A phenylalanine at the edge of an aspartate-rich loop is the most distinctive residue of this site on a heavy-metal resistance protein from Algoriphagus zhangzhouensis. The binder set against it was a helical miniprotein of 75 residues. Every structure and binding outcome described here was computed, and none was measured.

Target sequence: MIKMNAKPLPYLLIVGLLGWVFPAFGQVKELGNERVEELLQIVRLDERELIKKLDVDTDEPLVKVLEFSLKSYDQGITQVESKHQSLINTSLREFDKKLDEIEDDMDFEAVLEQINLLKITLSPLEKEFQEVETQLNSRLQLSLSEKQFKQWKHYFERKKKNKSGRTPMPMAGPTAKSMVL

Starting binder: SRRFLRRLLRRASRAKNPKDMVRIFARGLREFARARGDEELEDLVNQYEFVLKFIASSGNEKKVKKAMEKIVEEL

Folding the sequences together gives this model.
């Protein structure tokens, strides 16, 4: 008797459901690049937000310049990350390994030291990111009025400040005071 | 009080992802410090937040939770 040829529909539905969920999972951005952007205070910008902030939504030529300038900036940041992808991946892997070797979870001085060493290792990226930012600022300085450019600079500096917050300092003594100067 | 801090820890630990855990935890600690007028604690919370946010961005939920637990124990 061969009546066991029908496969259960629940088995087929389970496979279908897992496949449907995983396409959304497959669009996870590389977490390594986001970590570097946070460490080096690299912001991603929303053109609609900037257009509203500058109150220029009725100036079609200026809106087009902003769209192009922000797209070029975004592509420039991504190109720096792509160029240095091997360094990013290796540096973060080594950092995570050293972080796991720190057995006292409250030894934040040790963690901050490793973060500072990571920043030093990534300094070539920091220089190239600064060049991309300089290009954006120069382009906007030529396109915006003096008032609008001041609003842009305030907006941009606020975004960078919110990205990272405050610079961490080692918990060690008097050298923290002297760094004010 | 310690009762508030333990409730904050539980609430933060229930967040959907490590970034939200840190955001909830740091906000609650900052409110706690400001309510007491404790500027030294507020500065310490800023240092904790920076380190926790960087660990959270790696996706290391376990280390974030463990660090939050230790911070509450120290306070």
């Amino acid at each position: 008797m061969i009546k066991m040829n029908a496969k259960p529909l629940p088995y087929l539905l389970i496979v279908g459901l897992l496949g449907w969920v995983f396409p959304a999972f497959g669009q996870v951005k590389e977490l390594g690049n986001e970590r570097v952007e946070e460490l080096l205070q690299i912001v991603r910008l929303d053109e609609r937000e900037l257009i509203k902030k500058l109150d220029v939504d009725t100036d079609e030529p200026l809106v087009k310049v902003l769209e192009f300038s922000l797209k070029s900036y975004d592509q420039g940041i991504t190109q720096v990350e792509s160029k240095h992808q091997s360094l990013i991946n290796t540096s973060l892997r080594e950092f995570d390994k050293k972080l796991d070797e720190i057995e006292d979870d409250m030894d934040f001085e040790a963690v901050l030291e490793q973060i500072n060493l990571l920043k030093i290792t990534l300094s070539p990226l920091e220089k190239e990111f600064q060049e991309v930012e300089t290009q954006l600022n120069s382009r906007l300085q030529l396109s915006l009025s003096e008032k609008q450019f001041k609003q842009w600079k305030h907006y941009f500096e606020r975004k960078k400040k919110n990205k990272s917050g405050r610079t961490p300092m080692p918990m060690a003594g008097p050298t923290a005071k002297s760094m004010v100067l | 009080s310690r009762r508030f801090l333990r409730r904050l820890l539980r609430r933060a630990s229930r967040a959907k992802n490590p970034k939200d855990m840190v955001r909830i935890f740091a906000r609650g600690l900052r409110e706690f410090a400001r309510a007491r007028g404790d500027e030294e604690l507020e500065d310490l919370v800023n240092q904790y937040e920076f380190v926790l946010k960087f660990i959270a961005s790696s996706g290391n939920e376990k280390k974030v939770k463990k660090a939050m637990e230790k911070i509450v124990e120290e306070l």

Each trial mutated the parent, the best binder up to that point.

## Trial 1: K19→N + S58→Q

Binder K19 lay in helix 2 and S58 in helix 3, with no assignable contacts because the starting design lacked a reliable pose. For K19→N + S58→Q, the model expected binding to fall. The variant was no easier to place, leaving the decline unexplained.

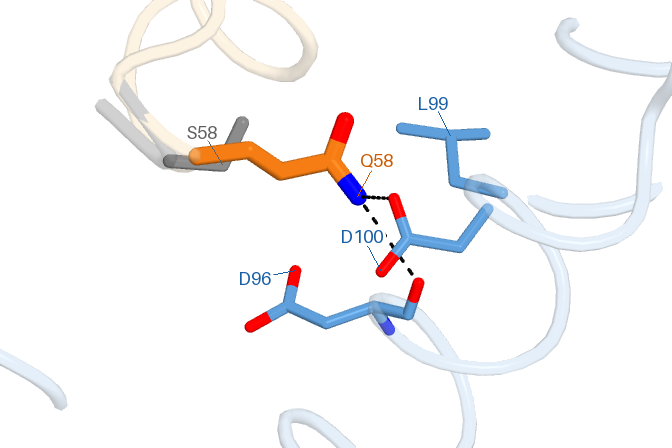
S58→Q near target D96, L99 and D100, with the old binder laid onto the new pose, the old side chain gray, the new one orange and target residues blue. Throughout, dashed lines are the polar contacts of just the one model drawn; some don't hold up in repeat predictions, and the text doesn't count them.

## Trial 2: K19→R + R30→V

Both mutations fell in helix 2, where the old residues had no known partners. Per the model, binding relative to the parent moved neither up nor down. The pose remained uncertain, and the starting design stayed the parent.

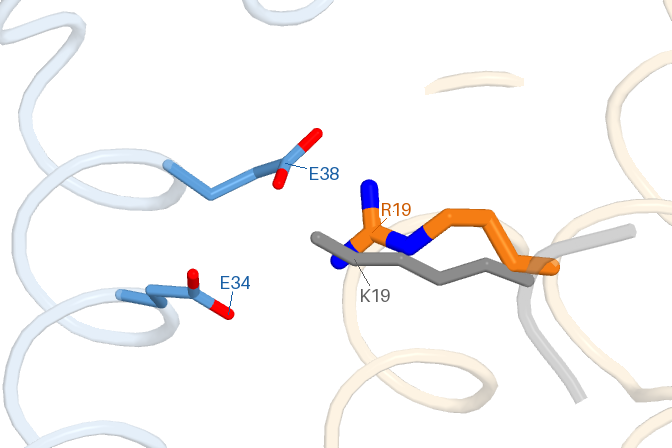
K19→R beside target E34 and E38.

## Trial 3: Q47→Y + F54→I + S58→E

These mutations ran along helix 3, whose contacts were still undefined. The variant's predicted binding was weaker than the parent's. Again no dependable pose emerged to suggest a cause.

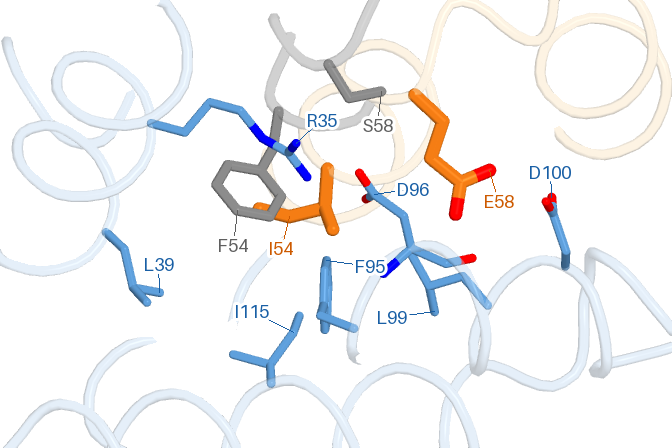
F54→I and S58→E among target R35, L39, F95, D96, L99, D100 and I115.

## Trial 4: F50→Y

This mutation added a hydroxyl to a helix 3 ring with no established partners. There was reason to expect that it made binding much stronger, and the variant became the parent. A credible pose appeared, with Y50 resting against target L112, I115 and P168 and hydrogen-bonding to K119. Tyrosine probably suited this spot because its ring could cover hydrophobic surface while its tip met a polar group.

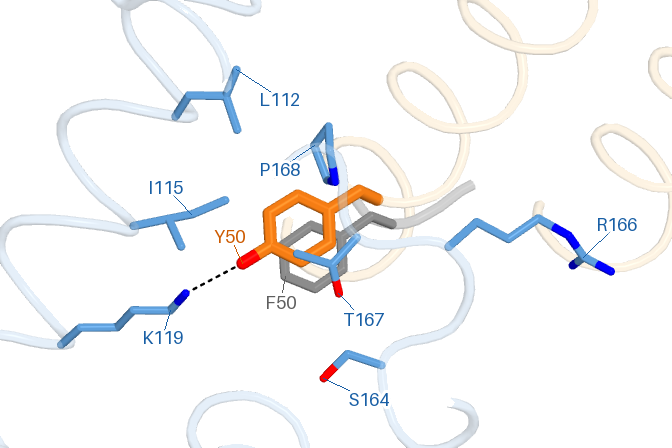
F50→Y with target L112, I115, K119, S164, R166, T167 and P168.

## Trial 5: F54→W + K66→R

Binder F54 lay against target L39 and I115, while K66, in helix 4, touched target D105. Versus the parent, the double mutant was predicted to bind better, and it was carried forward. W54 kept the old contacts and reached target R35, F95 and L118, and R66 formed a salt bridge with D105. Elsewhere, binder I55 lost its packing on target V111, and binder K70 its salt bridge to target D104. The broader ring, the new charge pair or both could have supplied the gain.

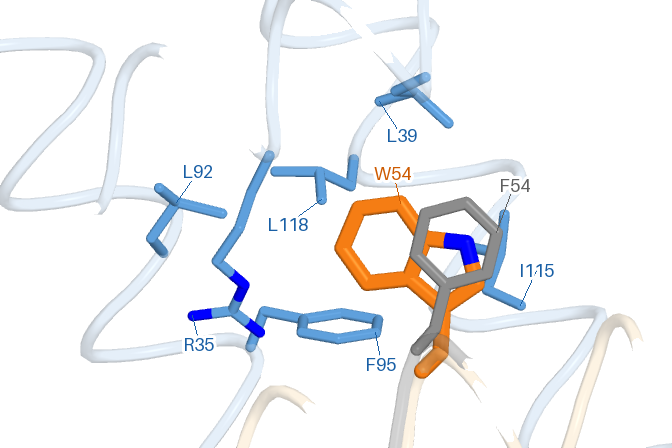
F54→W with target R35, L39, L92, F95, I115 and L118.

## Trial 6: L44→R + E49→D + W54→Y

In helix 3, L44 grazed target A176 and M179, E49 grazed R166, and W54 covered the patch around F95. The model expected binding to hold, and the parent was retained. R44 and D49 remained peripheral, while Y54 kept tryptophan's hydrophobic partners but lost target R35. The pose shifted, adding a salt bridge from binder K19 to target E38 and separating binder I71 from target M106. Gains and losses may have cancelled.

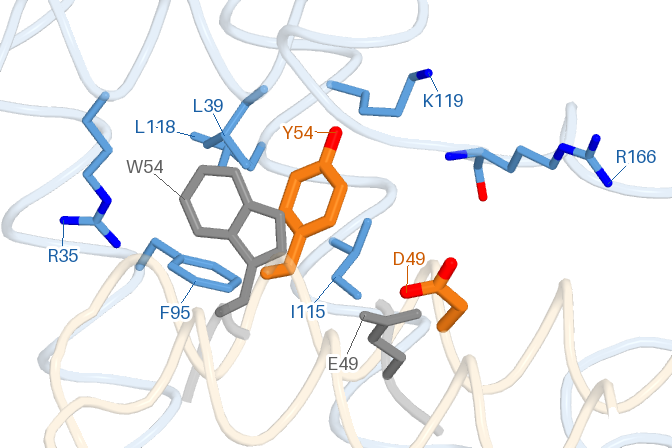
W54→Y and E49→D with target R35, L39, F95, I115, L118, K119 and R166.

## Trial 7: E31→R

Binder E31, in helix 2, had no lasting contact with the target. Per the model, reversing its charge left binding about level, so the parent stood. R31 found no partner either, which probably explained the indifference.

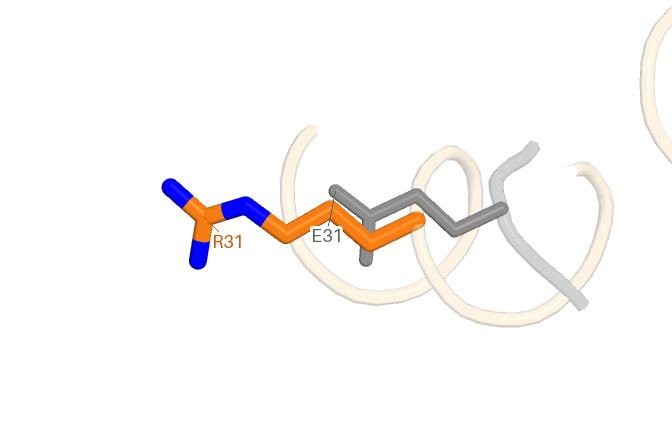
E31→R, with no target residue close enough to be drawn.

## Trial 8: W54→F + S57→Y + S58→R

Next to W54 and its hydrophobic patch, binder S57 hydrogen-bonded to target R35 and S58 touched target D96. This variant's predicted binding was far weaker than the parent's. F54 lost target R35 and L118, Y57 hydrogen-bonded to E38, and R58 formed salt bridges with D96 and D100. The pose moved, however, breaking the hydrogen bonds from binder N60 to target D100 and from binder K63 to the backbone of target I102. Bulk in place of the serines may have displaced the binder, though no mutation was isolated.

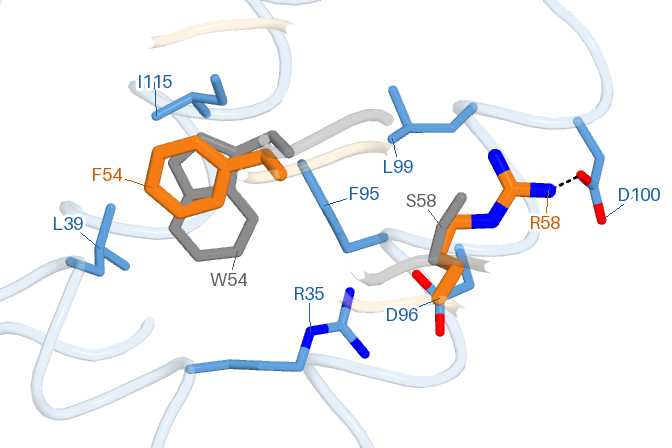
W54→F and S58→R with target R35, L39, F95, D96, L99, D100 and I115.

## Trial 9: Y50→R + N60→D + R66→K

Binder Y50 lay on target L112 and I115, N60 in the loop after helix 3 hydrogen-bonded to D100, and R66 paired with D105. There was reason to expect much weaker binding from these mutations. The model could no longer place the binder reliably. Lysine at 66 had allowed a pose earlier, so suspicion fell on the charged R50 facing hydrophobic surface and on D60 facing another carboxylate.

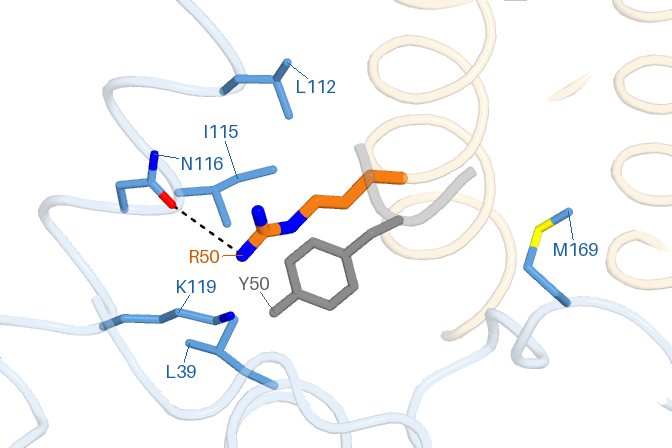
Y50→R with target L39, L112, I115, N116, K119 and M169.

## Trial 10: Y48→A + I55→V + A67→V

Binder Y48 in helix 3 and A67 in helix 4 both touched target F108, while I55 brushed L99 and V111. Versus the parent, the variant was predicted to bind worse. A48 lost F108, V55 settled on L99, and V67 touched M106 as well as F108. As the pose shifted, binder Y50 left target L112, and binder V51 left target F108 and V111. Disturbed packing around F108 was a plausible cause.

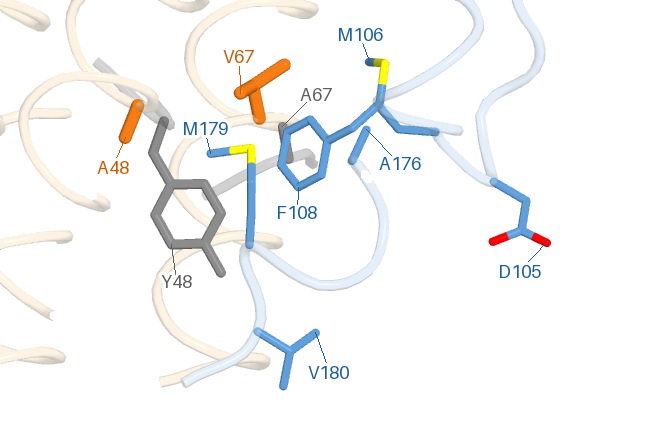
A67→V and Y48→A with target D105, M106, F108, A176, M179 and V180.

## Trial 11: F4→W + V51→A + S58→T

Binder F4, in helix 1, made no persistent target contact; V51 touched target F108, V111 and L112, and S58 touched D96. The model expected binding to rise, and this variant became the parent. W4 stayed off the interface, A51 gave up L112, and T58 added L99. Binder L52 and I55 now reached target F108, and I55 also V111, although W54 lost R35 and L118. The smaller alanine may have let helix 3 seat more closely, but the mutations were not tested separately.

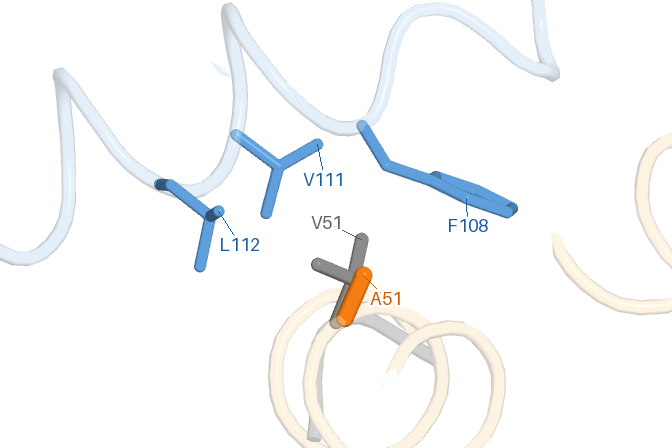
V51→A beside target F108, V111 and L112.

## Trial 12: K63→L

Binder K63, in helix 4, hydrogen-bonded to the backbone of target I102 and formed a salt bridge with D105. Per the model, binding moved sharply downward. L63 packed against target L99, E103 and M106, but the pose shifted and binder R66 lost its packing on D105. Hydrophobic contact apparently could not replace an amine that served both a backbone oxygen and a carboxylate.

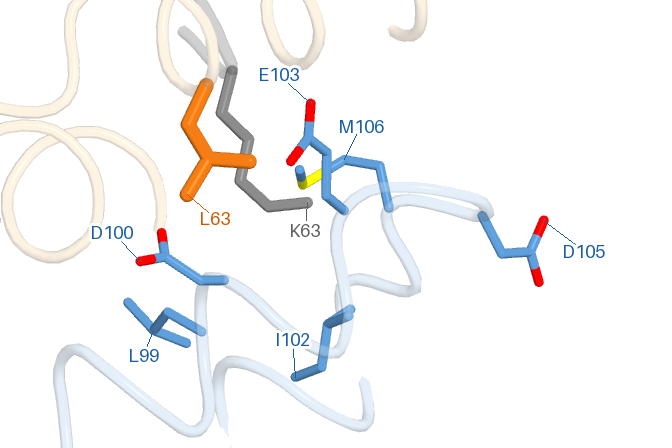
K63→L with target L99, D100, I102, E103, D105 and M106.

## Trial 13: A51→R + K63→F + R66→Y

Binder A51 sat against target F108 and V111, while K63 and R66 both paired with target D105. The variant's predicted binding was far weaker than the parent's. No trustworthy pose remained. Removing both positive charges from the acidic loop probably hurt, as might forcing arginine into a snug hydrophobic space.

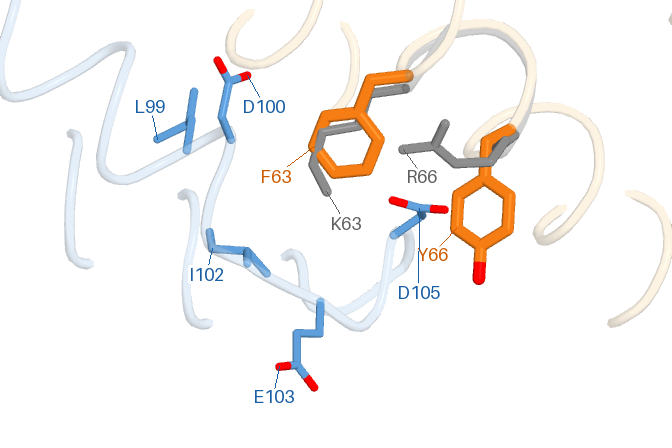
K63→F and R66→Y, with the variant laid onto the earlier pose, near target L99, D100, I102, E103 and D105.

## Trial 14: A67→G

The methyl group of binder A67 lay against target D105 and F108. There was reason to expect that removing it made binding much weaker. G67 kept no stable contact, and binder E74 lost target M106. The methyl probably filled a small gap, and glycine's flexibility may also have loosened helix 4.

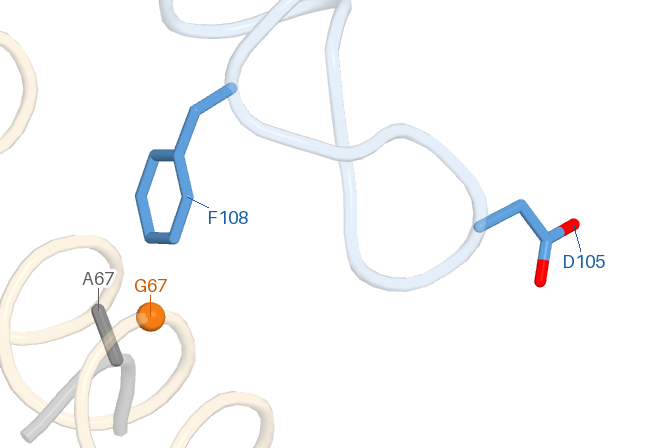
A67→G beside target D105 and F108.

## Trial 15: R66→F + A67→V + E74→M

Along helix 4, R66 paired with target D105, A67 touched D105 and F108, and E74 touched M106. Versus the parent, the variant was predicted to bind far worse. F66 lay on D105 without a salt bridge, V67 added M106, and M74 kept M106. Binder L52 and I55 left target F108, and the hydrogen bond from binder K63 moved to the backbone of target L99. Lost charge pairing or crowding by valine could have been responsible.

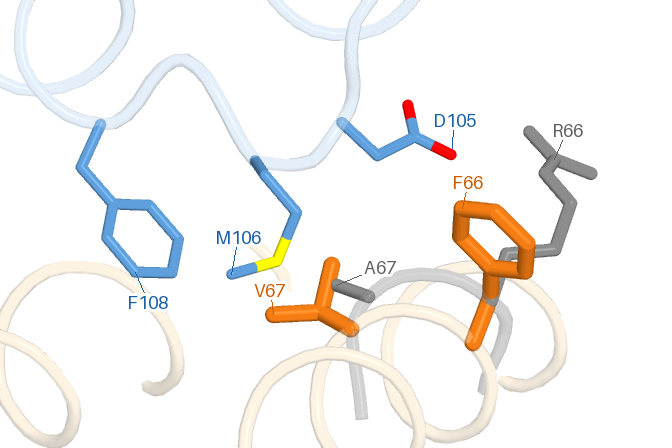
A67→V and R66→F with target D105, M106 and F108.

## Trial 16: I71→A

Binder I71, in helix 4, spanned target M106 and F108. For I71→A, the model expected binding to fall steeply. A71 reached only M106, from which binder E74 withdrew. Alanine was probably too short to cover F108.

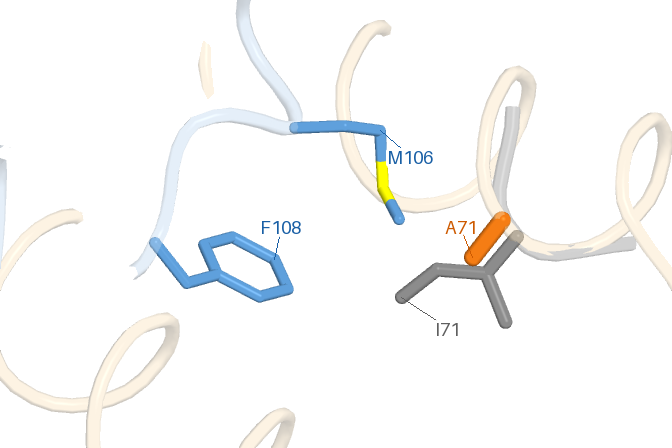
I71→A beside target M106 and F108.

## What the target asked of a binder

The best design came from trial 11 and carried F4→W + F50→Y + V51→A + F54→W + S58→T + K66→R. It had a confidently modelled interface and was predicted to bind far better than the start.

Final binder: SRRWLRRLLRRASRAKNPKDMVRIFARGLREFARARGDEELEDLVNQYEYALKWIASTGNEKKVKRAMEKIVEEL

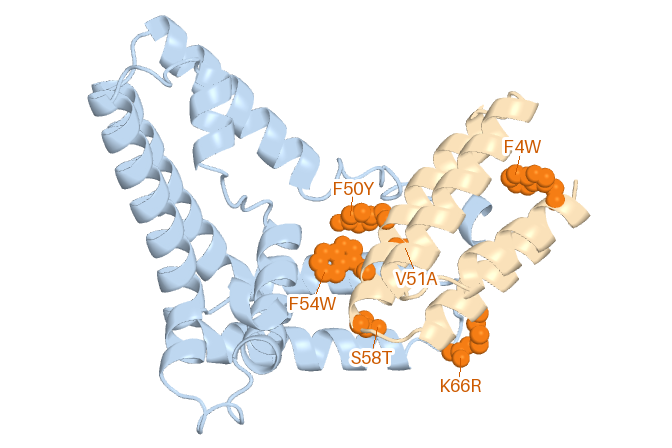
The whole final complex, with the target pale blue, the binder pale orange and side chains that differ from the start as orange spheres.

The predictions favored a close hydrophobic fit around target F108, supplied by binder Y48, A51, L52, I55, A67 and I71, with a small side chain at 67 and a larger one at 71. They favored tyrosine at binder position 50, against target L112, I115 and the loop around P168, and a broad aromatic at 54, against target L39, F95 and I115.

On the polar side, they favored lysine at binder position 63 for the target's I102 backbone and D105, supported by binder R66 on D105, K70 on D104 and N60 on D100. Small hydroxyl-bearing residues served at binder positions 57 and 58.

The clearest changes to avoid were leucine at 63, glycine at 67 and alanine at 71. On evidence from combined mutations only, the predictions also disfavored arginine at 50 or 51, aspartate at 60, aromatics at 66, valine at 67 and bulk at 57 and 58.